Designing a minibinder against a Pseudomonadota phosphotransferase

Target, a phosphotransferase from Pseudomonadota (possibly one domain of it): MNTQTIPFSGLTPDTILAAVDSVGLLSDGRLLALNSYENRVYQVGIENAAPIIVKFYRPERWSDAAILEEHAFLAELADSELPITPALSFDGHTLFYCAGFRFALFPKQKWTRTRNSRLRNL

Starting minibinder: DDDDEIELYVLVEALMLIAKGEEEKGEEVLEDDDDEYKELIKMVKKYAQKSPKSRKILIKIFEKLMKRAATSEFFKDPKIQSFIIEVLYELYLQ

Backbone model:
Amino acid sequence: MNTQTIPFSGLTPDTILAAVDSVGLLSDGRLLALNSYENRVYQVGIENAAPIIVKFYRPERWSDAAILEEHAFLAELADSELPITPALSFDGHTLFYCAGFRFALFPKQKWTRTRNSRLRNL
Amino acid sequence: DDDDEIELYVLVEALMLIAKGEEEKGEEVLEDDDDEYKELIKMVKKYAQKSPKSRKILIKIFEKLMKRAATSEFFKDPKIQSFIIEVLYELYLQ
């Protein structure tokens, strides 16, 4: 029996919701897993507000510096009018910790849809 | 289709992971680096084939990454720069 920890063991629904709450948001219990490469990405419902996107970084794969460089690159892409949204800042920070996991938050707006069909017409 | 719109964020994530991995892992990651580059190329090709607009988006992203790699101490590894140039050539030739 291997004694190695599975990378995202312990990333339960309760832990995900607690992470979102820890930055001052009020999660409402809705949770949807989304596609990701090596990390884990969830859409989380927020009380009386639009849902938010939470990305949990794979343990021991990403340094804090690497995560912050990703956030800086995403901000540069967003400033260049590319279809990329930057990480949300809470109290001047974009990288957070909960229950041994590191995470960042993103707005939902650009994650699943393009602009509506009215803009495609003549 | 709509699922493929999420892949742009996944692609940027993979790019940043590969760019950082060589500085932080040292000798243990050498063989895995080649496989990661091959997987990233597959992701780039899949996204680029969706439309001419997707291809233009990728070109802009890789051009900005190349500028960052040329001026940032974070990305000064010549192997990362060569990879970016190779991808740009492939994207422009298509």

All structures and binding effects described here are computed predictions, and none is a measurement.

Trial 1. The binder bearing L8K, K20E and I61A is predicted to stick to the target worse than the starting design. The swaps put a charge in place of a leucine and reverse another charge in helix 1, and trim a hydrophobic side chain in helix 3. Neither design settles into a reliable pose, so contacts cannot explain the decline. The starting design remains the current lead.

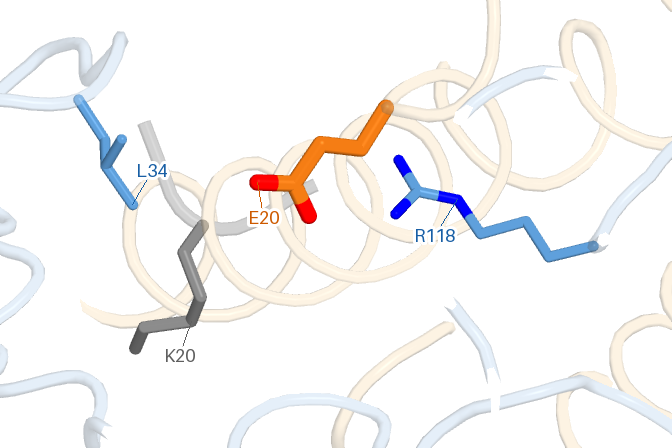
K20E near target L34 and R118, with the old binder laid onto the new pose, the old side chain gray, the new one orange and target residues blue. Here and below, any dashes link polar atoms that lie close in one sampled model; the text goes by what most predictions agree on, which may be fewer bonds.

Trial 2. After E13K and F75N, predicted binding of the target deteriorates. The first swap turns a negative charge in helix 1 positive, and the second replaces an aromatic loop residue with a small amide. The placement is again too uncertain to blame either, and both are dropped.

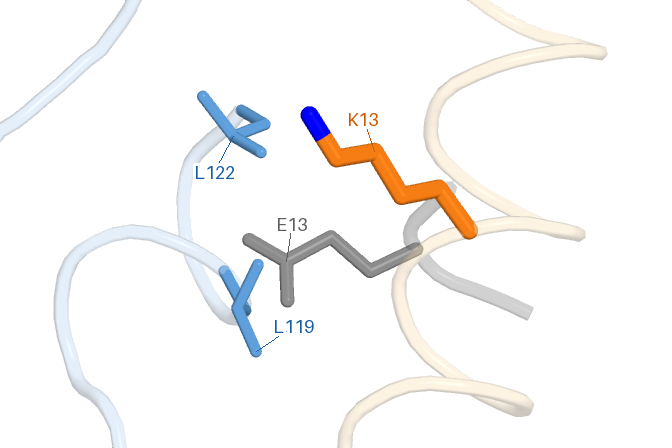
E13K with target L119 and L122, the old binder laid onto the new pose.

Trial 3. A quick pass on V12Y, E36W and F75Y suggests that they hurt predicted binding. They place large rings in helix 1, helix 2 and a loop. Such rings can bury much surface when a pocket receives them, but no dependable pose emerges here, and the current lead is unchanged.

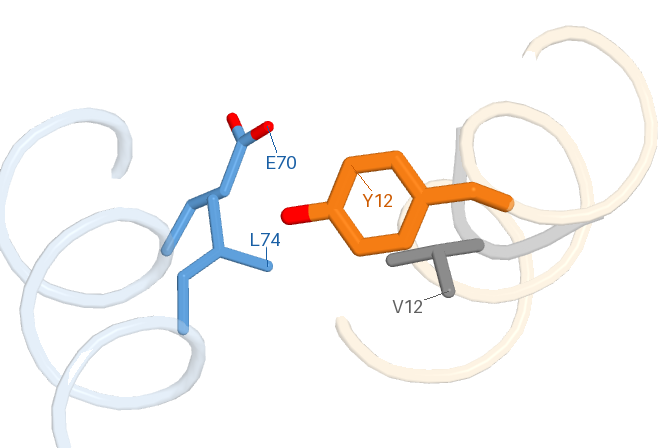
V12Y with target E70 and L74, the old binder laid onto the new pose.

Trial 4. The M16F variant is predicted to engage the target more strongly than the current lead. A well-defined pose appears, with binder F16 in helix 1 resting against target W62, E69, E70 and F73. A rigid ring plausibly suits this patch of two aromatic residues and the carbon stems of two glutamates. M16F is carried forward.

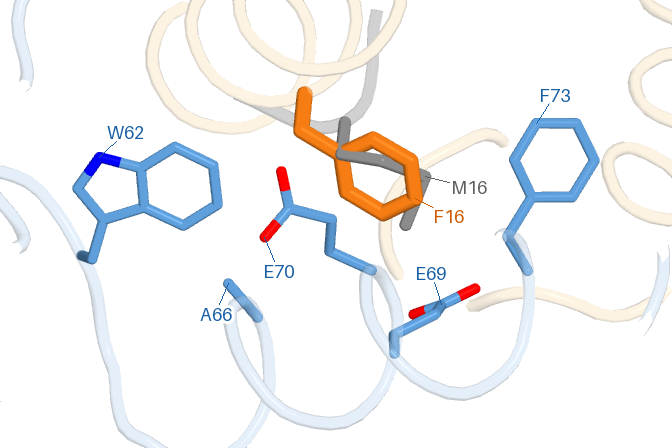
M16F with target W62, A66, E69, E70 and F73.

Trial 5. For the binder in complex with the target, D1E with I6L is predicted to be affinity-neutral. Binder position 1 has no lasting contact either way. In helix 1, I6 only grazes target N35, whereas L6 lies against target L34. Meanwhile binder E13 loses hydrogen bonds to the backbone of target E38 and N39, and binder F74 leaves target A65. The gain and losses may cancel, and neither swap is kept.

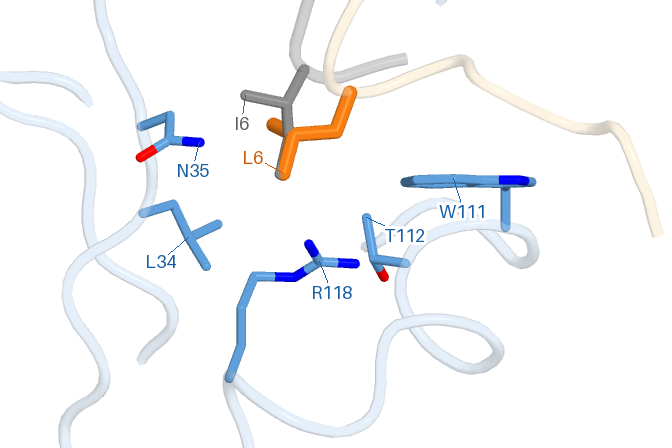
I6L with target L34, N35, W111, T112 and R118.

Trial 6. With I61Y and F74H, the binder is predicted to stick to the target far worse than the current lead. Before the swaps, binder I61 in helix 3 sits against target F73 and L77, and the binder's loop residue F74 covers target A65, A66 and E69. Afterward there is no reliable pose. Tyrosine may crowd the first patch, or histidine may be too polar for the second, but the two cannot be separated. Both are discarded.

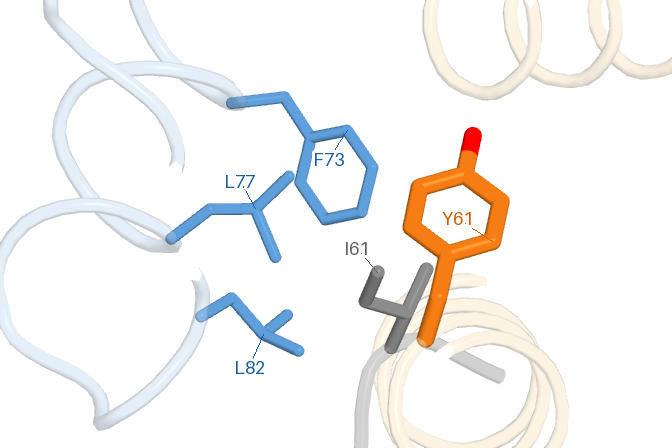
I61Y with target F73, L77 and L82.

Trial 7. Following E39Q, M43H and F74L, predicted binding remains comparable. In binder helix 2, Q39 brushes target L122 where E39 had no stable partner, and H43 gives up the methionine's contact with target Y37. Binder L74 keeps only target A66 of the phenylalanine's three partners. The pose shifts: binder I6 reaches target K110 and R113, and binder E24 forms a salt bridge with target R61, while binder E13 loses its hold on target Y37 and E38. This looks like an even trade, and the current lead stays.

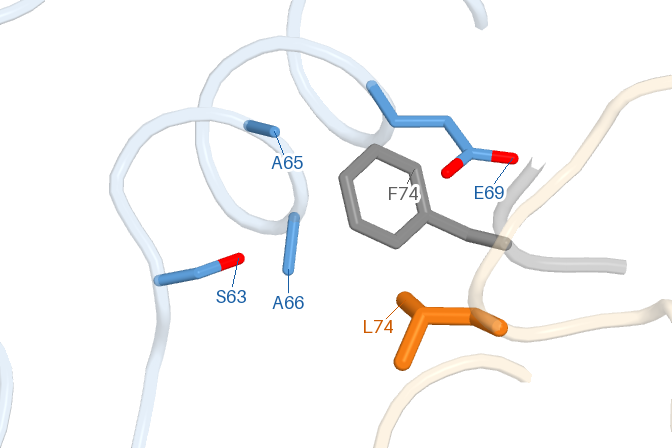
F74L with target S63, A65, A66 and E69.

Trial 8. A quick look at E39R, L65F and R68D suggests that they hurt predicted binding badly. In the current lead, binder E39 has no regular partner, but L65 and R68 in helix 3 both lean on target F73, and R68 forms salt bridges with target E69 and E76. The variant has no trustworthy pose. An aspartate facing two glutamates is a likely cause, though the other swaps may contribute. None is kept.

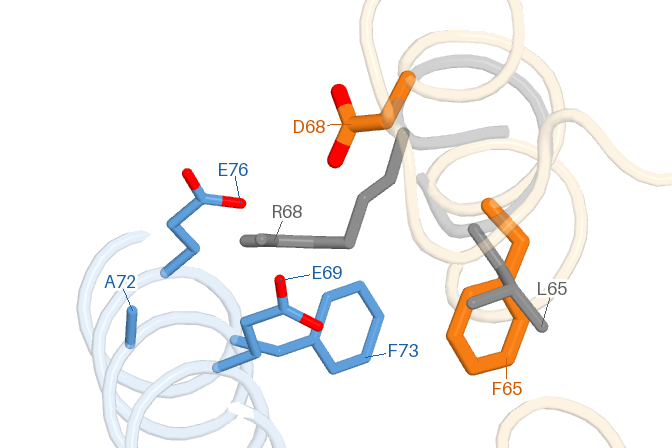
R68D and L65F with target E69, A72, F73 and E76.

Trial 9. The variant with Y9Q and K20M is expected to engage the target more strongly than the current lead. In helix 1, Q9 preserves the tyrosine's hydrogen bonds to target T85, including its backbone, but gives up packing against target L74, I84 and F106. Binder K20 only skims target R61 and S63, whereas M20 settles on target A66 and E69. Position 9 may need hydrogen bonding more than bulk, and methionine may bury more easily than a charged lysine. The pair shares the credit and is carried forward.

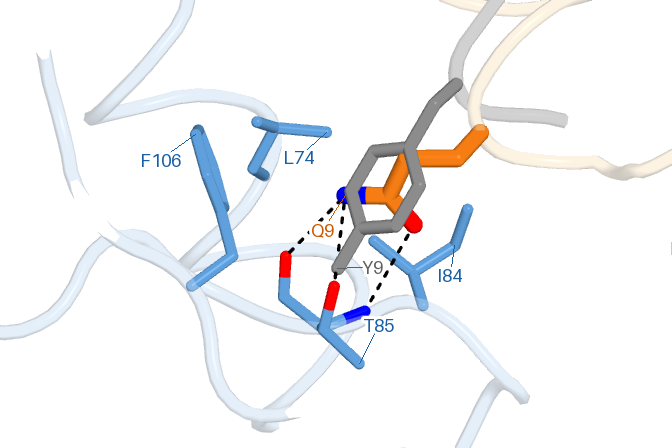
Y9Q with target L74, I84, T85 and F106.

Trial 10. In the modelled complex, E13I, A14K and E36P together are strongly affinity-reducing. Binder E13 in helix 1 had nestled among target Y37, N39 and K55 and hydrogen bonded to N39, with binder A14 against target Y37. Binder E36 had no persistent contact. The defined pose now disappears. Isoleucine cannot make the glutamate's hydrogen bond, lysine may not fit where alanine did, and proline may disturb helix 2. Any of these could be responsible, and all are dropped.

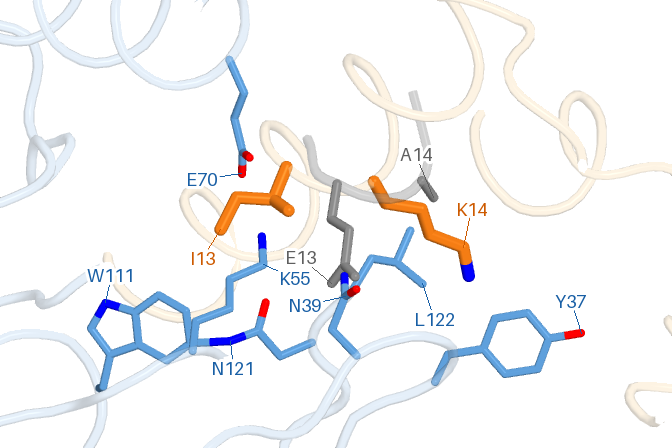
E13I and A14K with target Y37, N39, K55, E70, W111, N121 and L122.

Trial 11. The binder bearing F16M is predicted to stick to the target about as well as the current lead. The restored methionine keeps target E70 and F73 but loses W62 and E69, while binder V12 picks up target I84. The ring that helped in trial 4 thus matters less here, perhaps because Q9 and M20 now support the pose. A swap's value can depend on the sequence around it. F16 is retained.

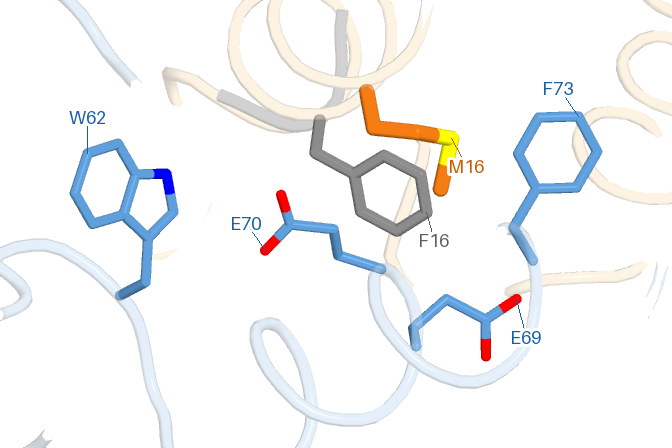
F16M with target W62, E69, E70 and F73.

Trial 12. With F74L alone, modelled binding remains comparable. Binder F74 lies across target A65, A66 and E69, whereas the smaller leucine only grazes A66 and E69. Binder E5 gains contact with target P83, and binder L17 loses target R61. As trial 7 also suggests, this loop position seems not to require a ring. The current lead stands.

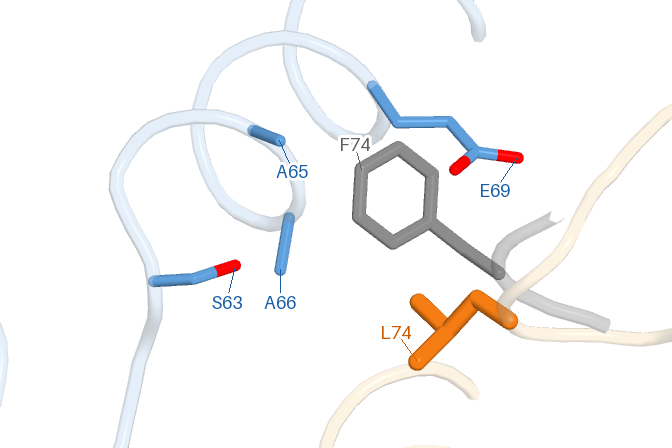
F74L with target S63, A65, A66 and E69.

Trial 13. On a quick pass, K64L seems neutral for predicted binding. Binder K64 in helix 3 lies along target F73, E76 and L77, with a salt bridge to E76 and a hydrogen bond to target S80. Leucine keeps only the packing on E76 and L77, and binder I61 also loses target F73. The lysine's polar bonds may add little because water competes for them. The swap is not adopted.

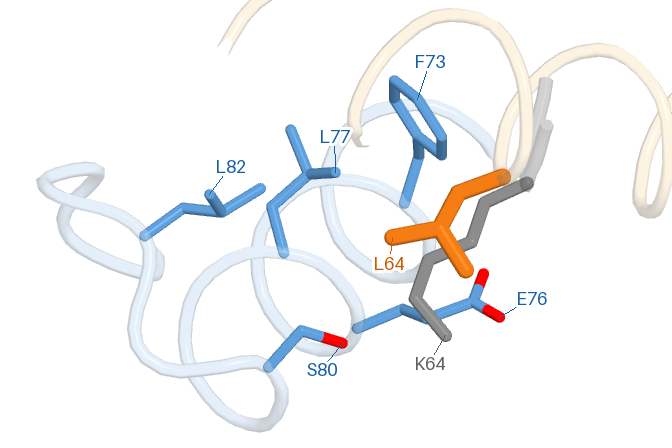
K64L with target F73, E76, L77, S80 and L82.

Trial 14. The variant combining E5I, I6Q and L17N is computed to engage the target more strongly than the current lead. Binder positions 5 and 6, previously without stable partners, join the interface: I5 rests on target P83, and Q6 lies against target L34 and hydrogen bonds to the backbone of target N35. Binder L17 had packed against target Y37, E38 and R61. N17 still touches Y37 and E38 and adds hydrogen bonds to E38 and R61, as suits an amide among charged neighbours. Each of these helix 1 swaps could contribute, and all are carried forward.

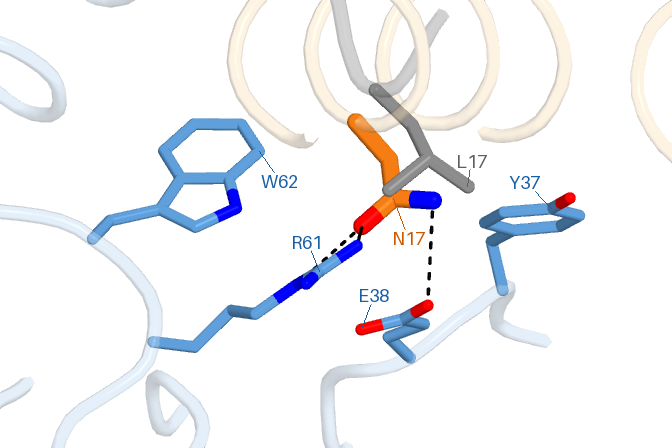
L17N with target Y37, E38, R61 and W62.

Trial 15. For the complex, D1E with D35P is predicted to be affinity-enhancing. Binder D1 faintly touches target W111, but E1 has no lasting contact, nor does either residue at position 35 in helix 2. Elsewhere, binder I5 gains target T85, binder E13 and M20 gain target W62, and binder Q9 loses target I84. The swapped residues' own contacts do not explain the result, so an indirect effect on the binder's shape is possible. Both swaps enter the current lead.

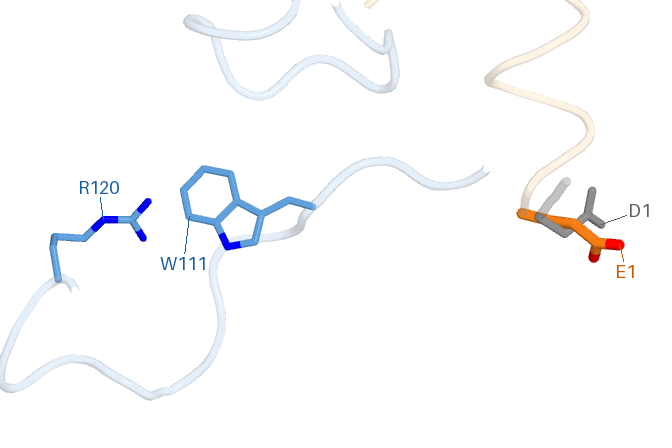
D1E with target W111 and R120.

Trial 16. Carrying F16M, N17L and I84F, the binder is expected to stick to the target far worse than the current lead. Binder M16 keeps target E69, E70 and F73 but loses W62. Binder L17 touches target W62 in place of Y37 and E38, and the hydrogen bonds to target R61 vanish. Position 84 in binder helix 4 stays off the interface. Binder I5 loses target P83, T85 and Q109, although binder V12, M20 and K64 gain contacts. Since F16M alone was tolerated earlier, suspicion falls more on the other two swaps. None is kept.

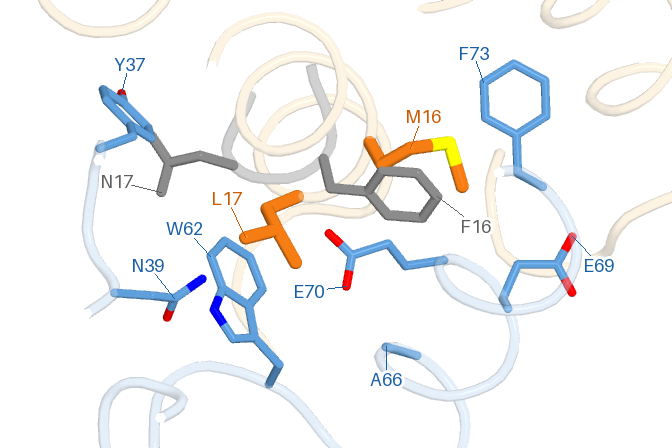
F16M and N17L with target Y37, N39, W62, A66, E69, E70 and F73.

Trial 17. After N17L and L91I, predicted binding deteriorates sharply. Binder L17 fits against target Y37, E38, R61 and W62, but lacks the hydrogen bonds to R61. Position 91 in helix 4 has no steady partner either way. Binder I5, V12 and E13 each lose a contact, while binder Q9 gains target I84 and binder E23 hydrogen bonds to target S63. Two large declines now share N17L, which suggests that hydrogen bonding matters more than packing here, although each also includes a helix 4 swap. The current lead stays.

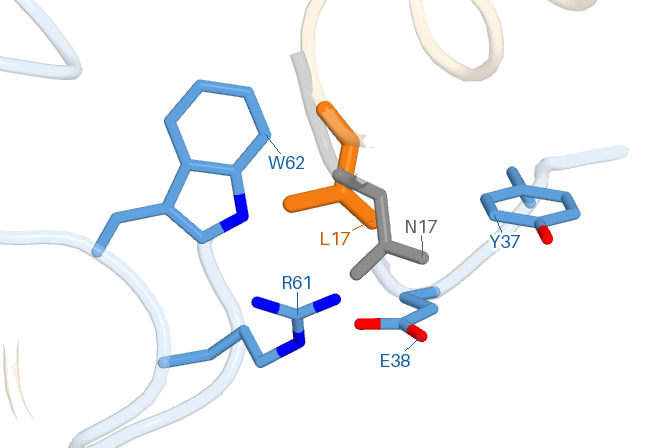
N17L with target Y37, E38, R61 and W62.

Trial 18. A quick check of F16N suggests that it severely hurts predicted binding. The ring's contacts with target W62, E69, E70 and F73 give way to an uncertain pose, and this single swap is responsible. Set beside the tolerated methionine, the result implies that binder position 16 needs a sizeable nonpolar side chain. F16 remains.

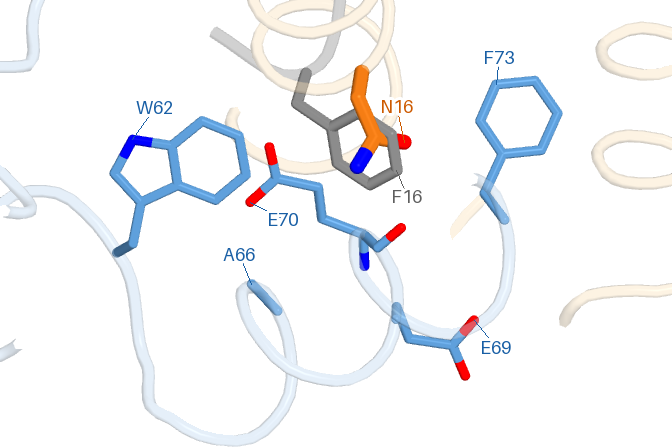
F16N with target W62, A66, E69, E70 and F73.

Trial 19. The S72T variant is predicted to engage the target less strongly than the current lead. The binder's loop residue S72 hydrogen bonds to target E69, while T72 hardly reaches it. Binder E13 also loses target W62, and binder Q9 gains target I84. Threonine still has a hydroxyl, so its extra methyl group probably spoils the bonding geometry. The swap is discarded.

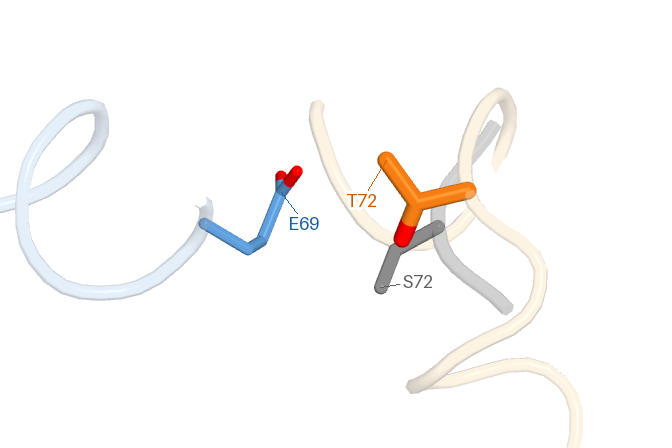
S72T with target E69.

The best design overall comes from trial 15 and carries D1E, E5I, I6Q, Y9Q, M16F, L17N, K20M and D35P. It has a confidently modelled interface and is predicted to bind far better than the starting design.

Final minibinder: EDDDIQELQVLVEALFNIAMGEEEKGEEVLEDDDPEYKELIKMVKKYAQKSPKSRKILIKIFEKLMKRAATSEFFKDPKIQSFIIEVLYELYLQ

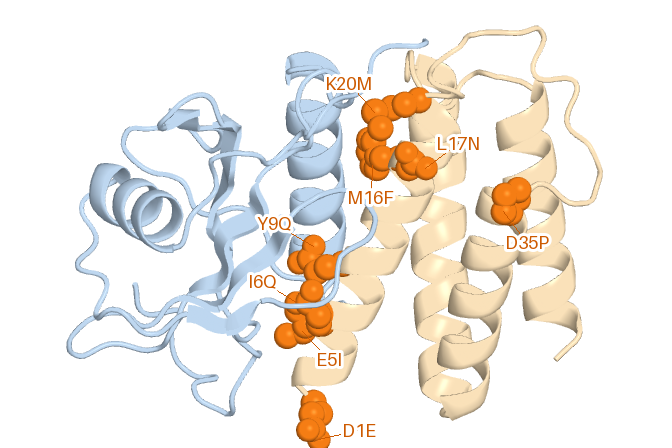
The whole final complex, with the target pale blue, the binder pale orange and side chains that differ from the start as orange spheres.

For this target, the predictions favor a binder whose helix 1 carries most of the interface. Binder position 16 needs a large nonpolar side chain against target W62, E69, E70 and F73, with phenylalanine helping early and methionine acceptable later. Nonpolar binder residues extend that surface: V12 on target F73 and L74, M20 on target R61, W62 and A66, and I5 and L8 around target P83. Binder A14 sits against target Y37.

Between these, the predictions favor polar side chains with specific partners. Binder E13 hydrogen bonds to the backbone of target Y37, E38 and N39 and forms a salt bridge with target K55. Amides suit binder positions 6, 9 and 17, which bond to target N35, T85 and R61 respectively. The evidence for these positions comes from grouped swaps, so their individual shares are uncertain.

Helix 3 and the loop after it supply the other flank. The favored arrangement puts aliphatic binder residues I61 and L65 against target F73, a positive R68 beside target E76, and serine at binder position 72 for target E69. Binder positions 64 and 74 are more forgiving, as each accepts leucine with little predicted change.

The clearest things to avoid are a small polar residue at binder position 16 and threonine at 72. With less certainty, the predictions also argue against leucine at 17, loss of the glutamate at 13, a long charged side chain at 14, tyrosine at 61 or histidine at 74, and a negative charge at 68 facing the target's glutamates.